Researcher: The target is a DUF2249 domain-containing protein from a Vulcanimicrobiota bacterium, possibly just one domain of it. Its sequence is: MDNQKRIVRLDNRGLAPPEPMMRILTTIEDFDRDTILVANMDREPIFLFAELHDRGFAYSCDPEIGGGYLLKVYRE

The starting nanobody, numbered sequentially rather than by an antibody scheme, is: QVQLQESGGGLVAAGGSLRLSCAASGNTSSINAMGWYRQAPGKERELVASINRAAIEVYADSVKGRFTISRDNAKNTVYLAMASLKPEDTAVYYCAARESSNPYRVMKRESDVTYWGQGTQVTVSS

Co-folded model of the target and the binder:
């Protein structure tokens, strides 16, 4: 089995709802525990958080200097 | 029915840069992801980086911040810009492509690969 750590980068800046949420949920669908999503966001995706939890994912969402947010998503 | 042709490999000093290219030819309409895997002597072949038609990029953690993948969909060509090269980056680099009808599928595991190139050697000397 492959245990390599991998970073999936997704740039959601400049996109209108619901596209950022749809891109995230579709992308993480087949994640294993060695893969982390790192996404650039224009806004804090508050409605996404409950859905991530329900699907067994942890997350962090931190504001960035200059605006925007950095979202990280990974399987618990 | 898809051929992948790598170019840009070679010998470079540590701290240097290289740019790999891989062009796909043949029946390429179903190719979703393209990217690079590498195999160092005595090691398993591992992902380096990939990009799909949704422009979602995947990187091995070991190359994050040093390598950048990009794609020209019109030319069916993927590029790997490698910077700050280390001796540990020495390997045969294989172009890889994945067929999928879902544009959001990423290529990250060796089992995701549909087509392989023949490989190009990258050697980073100290």
């Amino acid at each position: 089995m492959d245990n390599q750590k991998r970073i999936v980068r997704l740039d959601n800046r400049g996109l209108a709802p619901p596209e950022p949420m749809m891109r995230i949920l579709t992308t993480i669908e087949d994640f294993d525990r060695d893969t982390i999503l790192v996404a650039n966001m224009d806004r804090e995706p508050i409605f996404l958080f409950a859905e991530l939890h329900d699907r067994g994912f942890a997350y962090s969402c931190d504001p960035e200097i200059g605006g925007g947010y950095l979202l990280k998503v990974y399987r618990e | 029915q898809v051929q992948l042709q790598e170019s840009g490999g070679g010998l470079v000093a540590a701290g240097g840069s290289l740019r790999l290219s891989c062009a796909a030819s043949g029946n390429t309409s179903s190719i979703n992801a393209m990217g690079w895997y590498r195999q160092a002597p005595g090691k398993e072949r591992e992902l380096v980086a990939s990009i799909n038609r949704a422009a979602i990029e995947v990187y091995a953690d070991s190359v994050k911040g040093r390598f950048t993948i990009s794609r020209d969909n019109a030319k069916n060509t993927v590029y790997l810009a490698m910077a700050s090269l280390k001796p540990e980056d020495t390997a045969v680099y294989y172009c890889a492509a994945r067929e999928s009808s879902n544009p959001y599928r990423v290529m990250k595991r060796e089992s995701d690969v549909t087509y392989w190139g023949q490989g190009t050697q990258v050697t980073v000397s100290s």

Where does it sit?

Modeller: Along the target strand around Ile7 to Arg9, the neighbouring helix bearing Arg23, Thr26 and Thr27, and the loop containing Asp30 and Asp32. All structures and binding effects here are computed estimates, untested by experiment.

Researcher: With p.Ile56Phe, p.Tyr59Trp, p.Lys108Arg and p.Arg109Ala in the nanobody, is binding tightened or loosened?

Modeller: Greatly loosened, by the look of the prediction. Originally, Ile56 rests on target Leu10 and Thr27, Tyr59 pairs backbones with target Ile7, Lys108 hydrogen-bonds to target Arg6 and Asp30, and Arg109 forms a salt bridge with target Asp32. The variant has no reliable pose, so the cause is unclear. The starting design remains the running best.

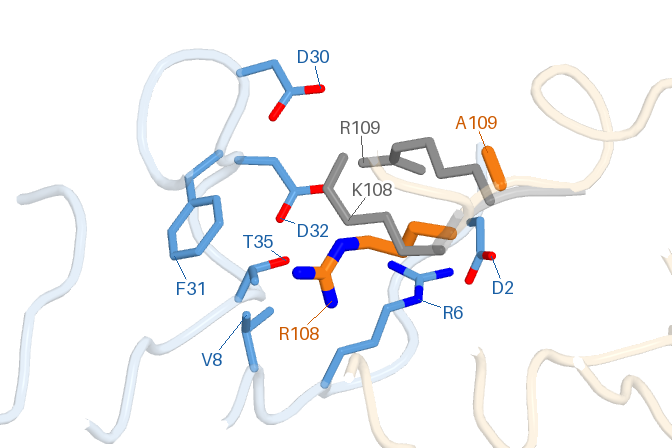
Replacements p.Lys108Arg and p.Arg109Ala are overlaid on the earlier pose near target Arg6 and Asp32, with old side chains gray, new ones orange and target residues blue. Each close-up shows one of several predicted models, with close polar atoms joined by dashes; only those that persist from model to model count as bonds in the text.

Researcher: Is the variant with p.Ile56Asn and p.Tyr104His predicted to be the better binder?

Modeller: No, predicted far worse, and its placement is uncertain. Polar asparagine may suit target Leu10 poorly, while histidine offers less surface than Tyr104 lays against target Arg23 and Thr26. Either could be responsible.

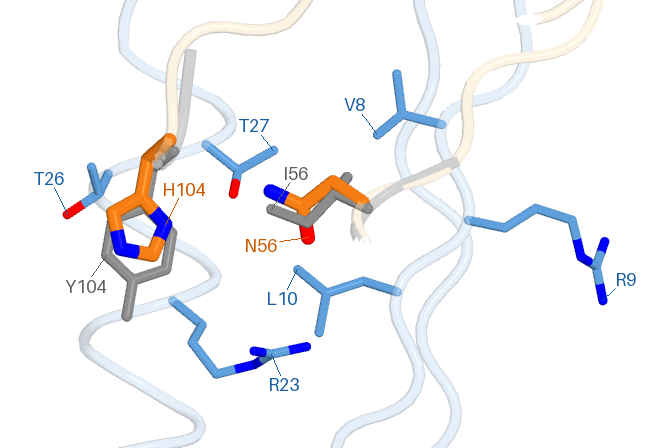
Replacements p.Ile56Asn and p.Tyr104His are overlaid on the earlier pose beside target Leu10, Arg23 and Thr26.

Researcher: Does the variant with p.Lys108Ser and p.Glu110Ala bind more tightly than the running best?

Modeller: Yes, more tightly in the model, and both carry forward. In the CDR3 loop, Ser108 gives up lysine's hydrogen bonds and only grazes target Arg6. Position 110 has no lasting contact either way. The contacts don't explain the gain, though removing a positive charge beside Arg6 might help.

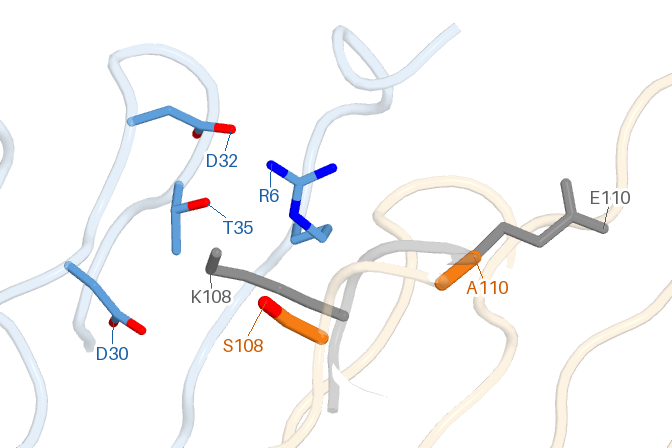
Replacements p.Lys108Ser and p.Glu110Ala are shown with target Arg6, Asp30, Asp32 and Thr35.

Researcher: Is binding enhanced by p.Val58Thr, p.Tyr104Phe, p.Ser108Thr and p.Arg109Gly together?

Modeller: No, predicted to be sharply diminished. Thr58 and Phe104 keep their predecessors' packing, Thr108 brushes target Arg6 and Thr35, and binder Val106 gains contact with target Val8. Gly109, however, loses arginine's salt bridges to target Asp30 and Asp32. That is the likeliest cause, though it isn't isolated.

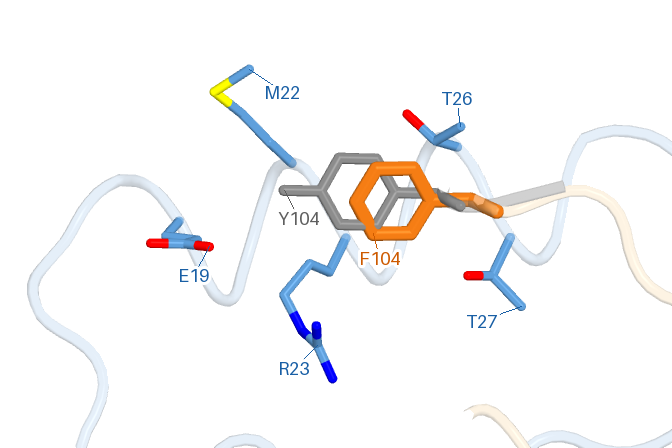
Replacement p.Tyr104Phe is shown with target Arg23, Thr26 and Thr27.

Researcher: Assess whether p.Ala54Tyr with p.Ile56Phe damages binding.

Modeller: It does; predicted binding suffers badly, with no dependable pose. In CDR2, Ala54 has a backbone hydrogen bond to target Arg23, and Ile56 lies against target Leu10 and Thr27. Two aromatic rings may crowd this spot between strand and helix.

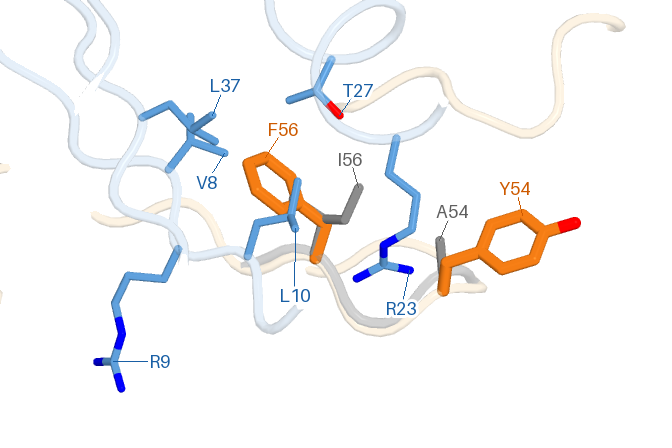
Replacements p.Ala54Tyr and p.Ile56Phe are overlaid on the earlier pose near target Leu10, Arg23 and Thr27.

Researcher: Where does the variant with p.Arg98Lys and p.Ser108Leu land relative to the running best?

Modeller: Above it in the predictions, so both are kept. Where serine hardly reaches target Arg6, Leu108 makes a backbone hydrogen bond to it and nestles against Arg6, Phe31 and Thr35. An uncharged, greasy side chain plausibly suits that aromatic ring and arginine's hydrocarbon stem. Position 98 has no steady target contact before or after, but could contribute indirectly.

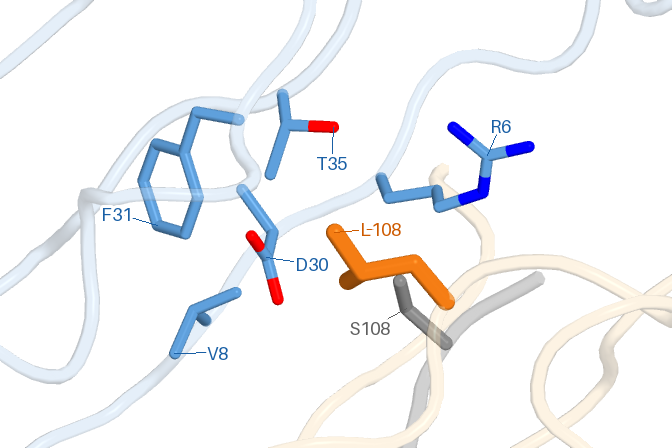
Replacement p.Ser108Leu is shown with target Arg6, Phe31 and Thr35.

Researcher: With p.Ile31Val and p.Asn102Ser, is binding tightened or loosened?

Modeller: Seemingly neither, as modelled. Binder position 31, in CDR1, makes no sustained contact, and position 102 only skims target Thr26 with either side chain. The running best stands.

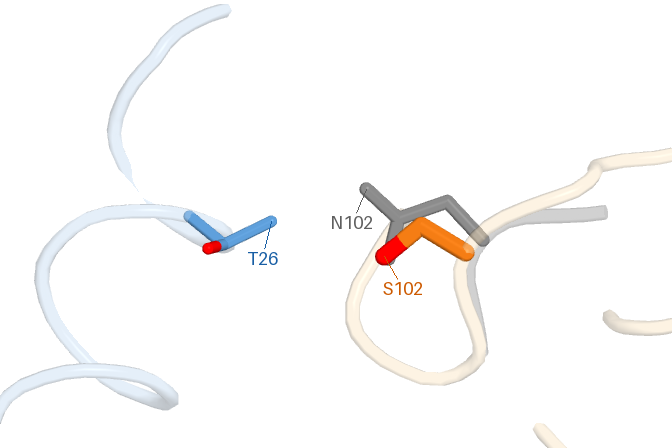
Replacement p.Asn102Ser is shown with target Thr26.

Researcher: Is the variant with p.Leu108Lys and p.Arg109Asn predicted to be the better binder?

Modeller: No, predicted worse. Lys108 gains a hydrogen bond to the backbone of target Asp30 but loses leucine's packing on Phe31 and Thr35. Asn109 hydrogen-bonds to target Arg6 in place of bridging to Asp32, and binder Arg105 loses its bridge to Asp30. The new bonds apparently don't cover those losses.

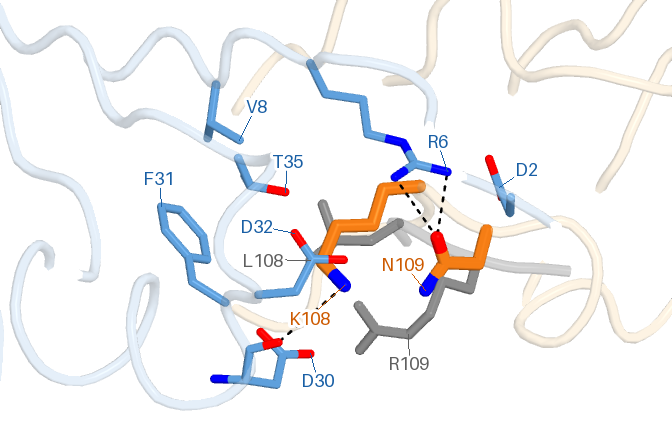
Replacements p.Leu108Lys and p.Arg109Asn are shown with target Arg6, Asp30, Phe31 and Asp32.

Researcher: Does the variant with p.Ala54Tyr, p.Val58Ser, p.Arg105Leu and p.Arg109His bind more tightly than the running best?

Modeller: No, far less tightly by prediction, and it can't be placed with confidence. It removes the arginines that pair with target Glu29, Asp30 and Asp32, shrinks the valine lying on target Val8, and adds bulk near target Arg23. The blame can't be divided.

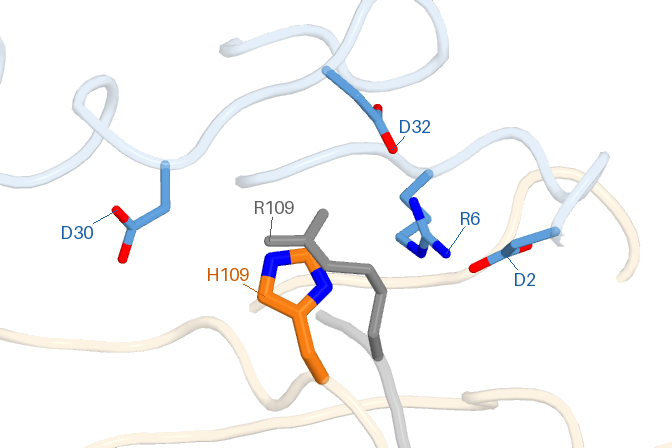
Replacement p.Arg109His is overlaid on the earlier pose near target Arg6, Asp30 and Asp32.

Researcher: Is binding enhanced by p.Ala54Gly with p.Leu108Lys?

Modeller: No, diminished in the model. Gly54 makes a backbone hydrogen bond to target Arg23, which alanine only grazes in the running best. Lys108 adds a salt bridge and hydrogen bond to target Asp30 and still touches Phe31, but leaves Thr35. Both returns to lysine fare worse, suggesting leucine fits better, although each comes with another replacement.

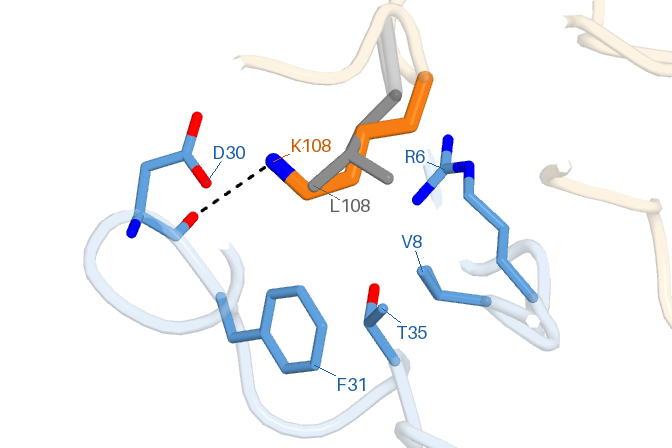
Replacement p.Leu108Lys is shown with target Arg6, Asp30, Phe31 and Thr35.

Researcher: Assess whether p.Glu57Asp with p.Val58Asp damages binding.

Modeller: It does; binding is expected to suffer severely, and no trustworthy pose emerges. In the running best, Glu57 pairs backbones with target Arg9 while Val58 covers target Val8. Aspartate is a poor strand former, and at 58 it would press a charge against a hydrophobic side chain, so the pairing may come apart.

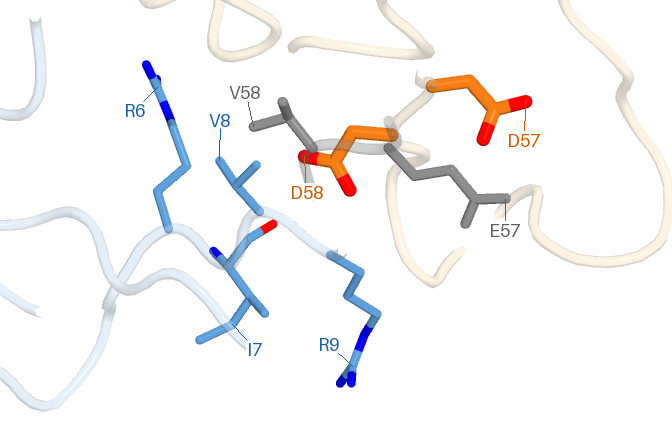
Replacements p.Glu57Asp and p.Val58Asp are shown with target Ile7, Val8 and Arg9.

Researcher: Where does the variant with p.Val106Thr and p.Arg109His land relative to the running best?

Modeller: Below it, as computed. Position 106 swaps a faint contact with target Thr27 for one with Asp30. His109 hydrogen-bonds to target Asp2, Arg6 and Asp32, but the salt bridge to Asp32 goes, as does binder Arg105's to Asp30. Histidine is mostly neutral, and a full positive charge may matter here, even beside the like-charged Arg6.

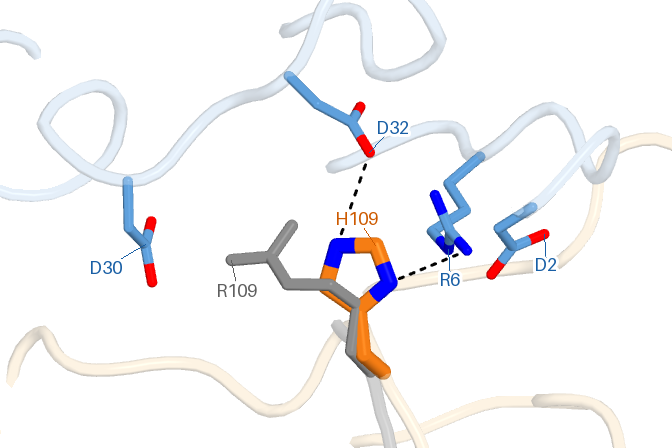
Replacement p.Arg109His is shown with target Asp2, Arg6, Asp30 and Asp32.

Researcher: With p.Tyr59Leu and p.Tyr104Gln, is binding tightened or loosened?

Modeller: Loosened, the prediction suggests. Leu59 keeps the backbone pairing with target Ile7 but no longer leans on Arg9. Gln104 still meets target Arg23 and Thr26 but loses the backbone hydrogen bond to Thr27. Tyrosine's broad ring may serve better at either position or both.

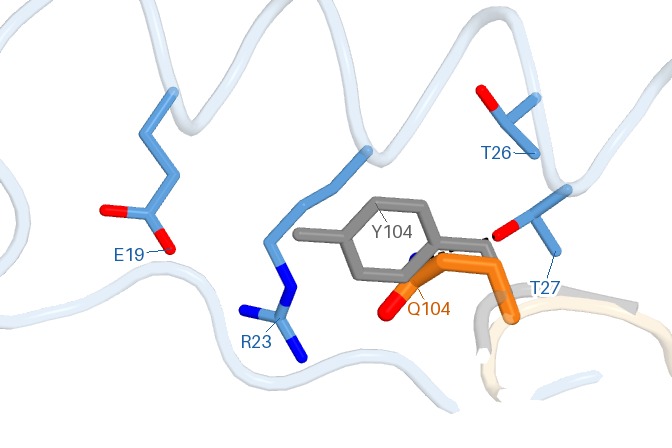
Replacement p.Tyr104Gln is shown with target Arg23, Thr26 and Thr27.

Researcher: Is the variant with p.Ala55Gly, p.Arg105Ser, p.Arg109Asn and p.Val113Ser predicted to be the better binder?

Modeller: No, predicted far worse, with no settled pose. Ala55 only brushes target Arg9, and Val113 has no stable contact. Suspicion therefore falls on losing both arginines facing the acidic target residues Glu29, Asp30 and Asp32.

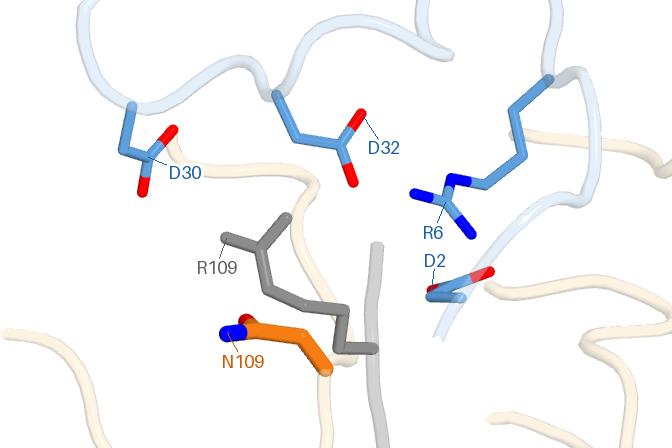
Replacement p.Arg109Asn is shown with target Arg6, Asp30 and Asp32.

Researcher: Does the variant with p.Ser29Phe, p.Ile31Val, p.Asn52Thr and p.Asn102Ser bind more tightly than the running best?

Modeller: Yes, more tightly by prediction, and all four carry forward. Binder positions 29, 31 and 52 have no steady target contact, and 102 still just skims target Thr26. Elsewhere, binder Tyr104 gains a hydrogen bond to target Glu19, while Tyr59 stops packing on target Arg9. Since p.Ile31Val with p.Asn102Ser makes little difference alone, the gain probably needs Phe29 or Thr52, perhaps through loop shape.

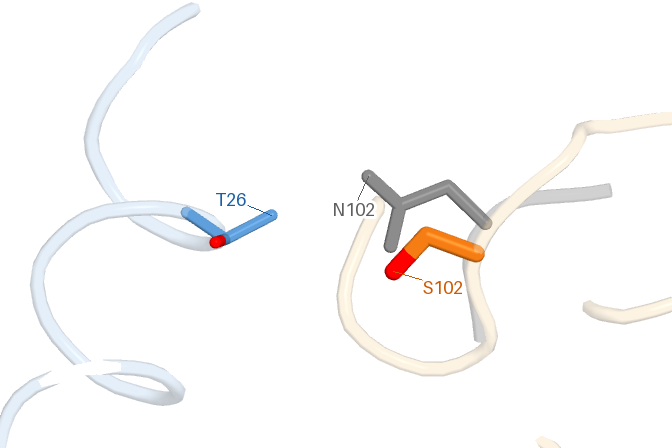
Replacement p.Asn102Ser is shown beside target Thr26.

Researcher: Is binding enhanced by p.Glu57Trp with p.Val106Ile?

Modeller: No, modelled as greatly diminished. Trp57 keeps the backbone bond to target Arg9 and adds packing there, Ile106 sits more firmly on target Val8, and binder Val58 gains contact with Ile7. But binder Tyr59 loses its backbone pairing with Ile7, and framework Leu47 lets go of target Gln4 and Arg6. The added bulk may prise the paired strands apart.

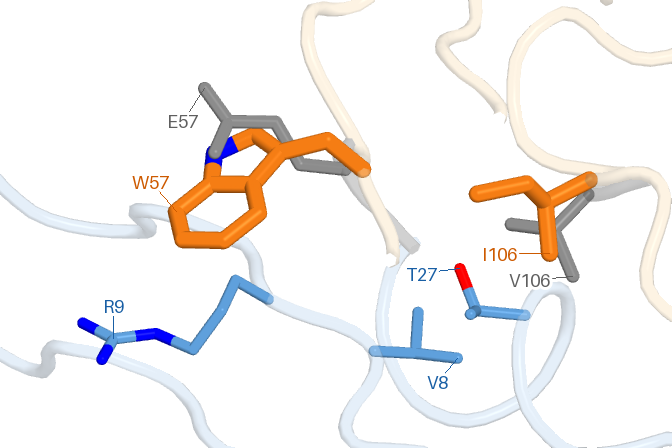
Replacements p.Glu57Trp and p.Val106Ile are shown with target Val8, Arg9 and Thr27.

Researcher: Which design is best overall?

Modeller: The one carrying p.Ser29Phe, p.Ile31Val, p.Asn52Thr, p.Arg98Lys, p.Asn102Ser, p.Lys108Leu and p.Glu110Ala. It is predicted to bind far better than the start, with a confidently modelled interface. Its sequence is: QVQLQESGGGLVAAGGSLRLSCAASGNTFSVNAMGWYRQAPGKERELVASITRAAIEVYADSVKGRFTISRDNAKNTVYLAMASLKPEDTAVYYCAAKESSSPYRVMLRASDVTYWGQGTQVTVSS

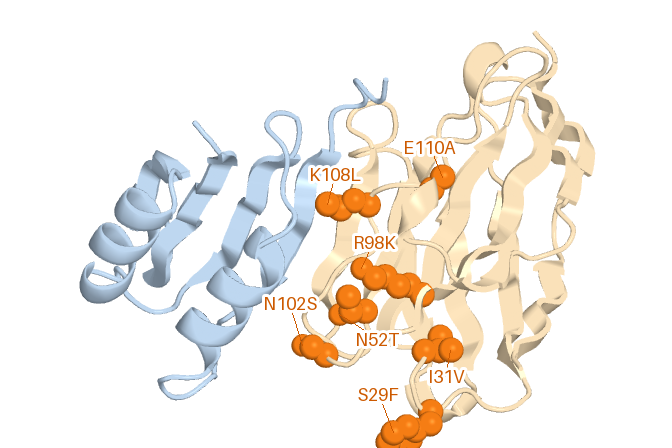
The whole final complex shows the target in pale blue, the binder in pale orange and side chains that differ from the start as orange spheres.

Researcher: What does this target want from a binder?

Modeller: The predictions favor intact backbone pairing of binder Glu57, Tyr59 and Asp61 with target Arg9, Ile7 and Lys5, supported by framework Glu46 and Leu47 at target Gln4. They favor medium-sized hydrophobic side chains: Ile56 on target Leu10, Val58 on target Val8, and Leu108 among target Arg6, Phe31 and Thr35. Tyr104 suits the helix, offering a ring to Arg23 and Thr26 and a hydrogen bond to Glu19. Arg105 and Arg109 supply positive charge for target Glu29, Asp30 and Asp32.

They disfavor aromatic bulk at binder positions 54, 56 and 57, polar side chains at 56 and 58, lysine at 108, and giving up either arginine. Every variant combines replacements, so these preferences are inferred, but extra local contacts don't appear to make up for broken strand pairing or lost charge pairs.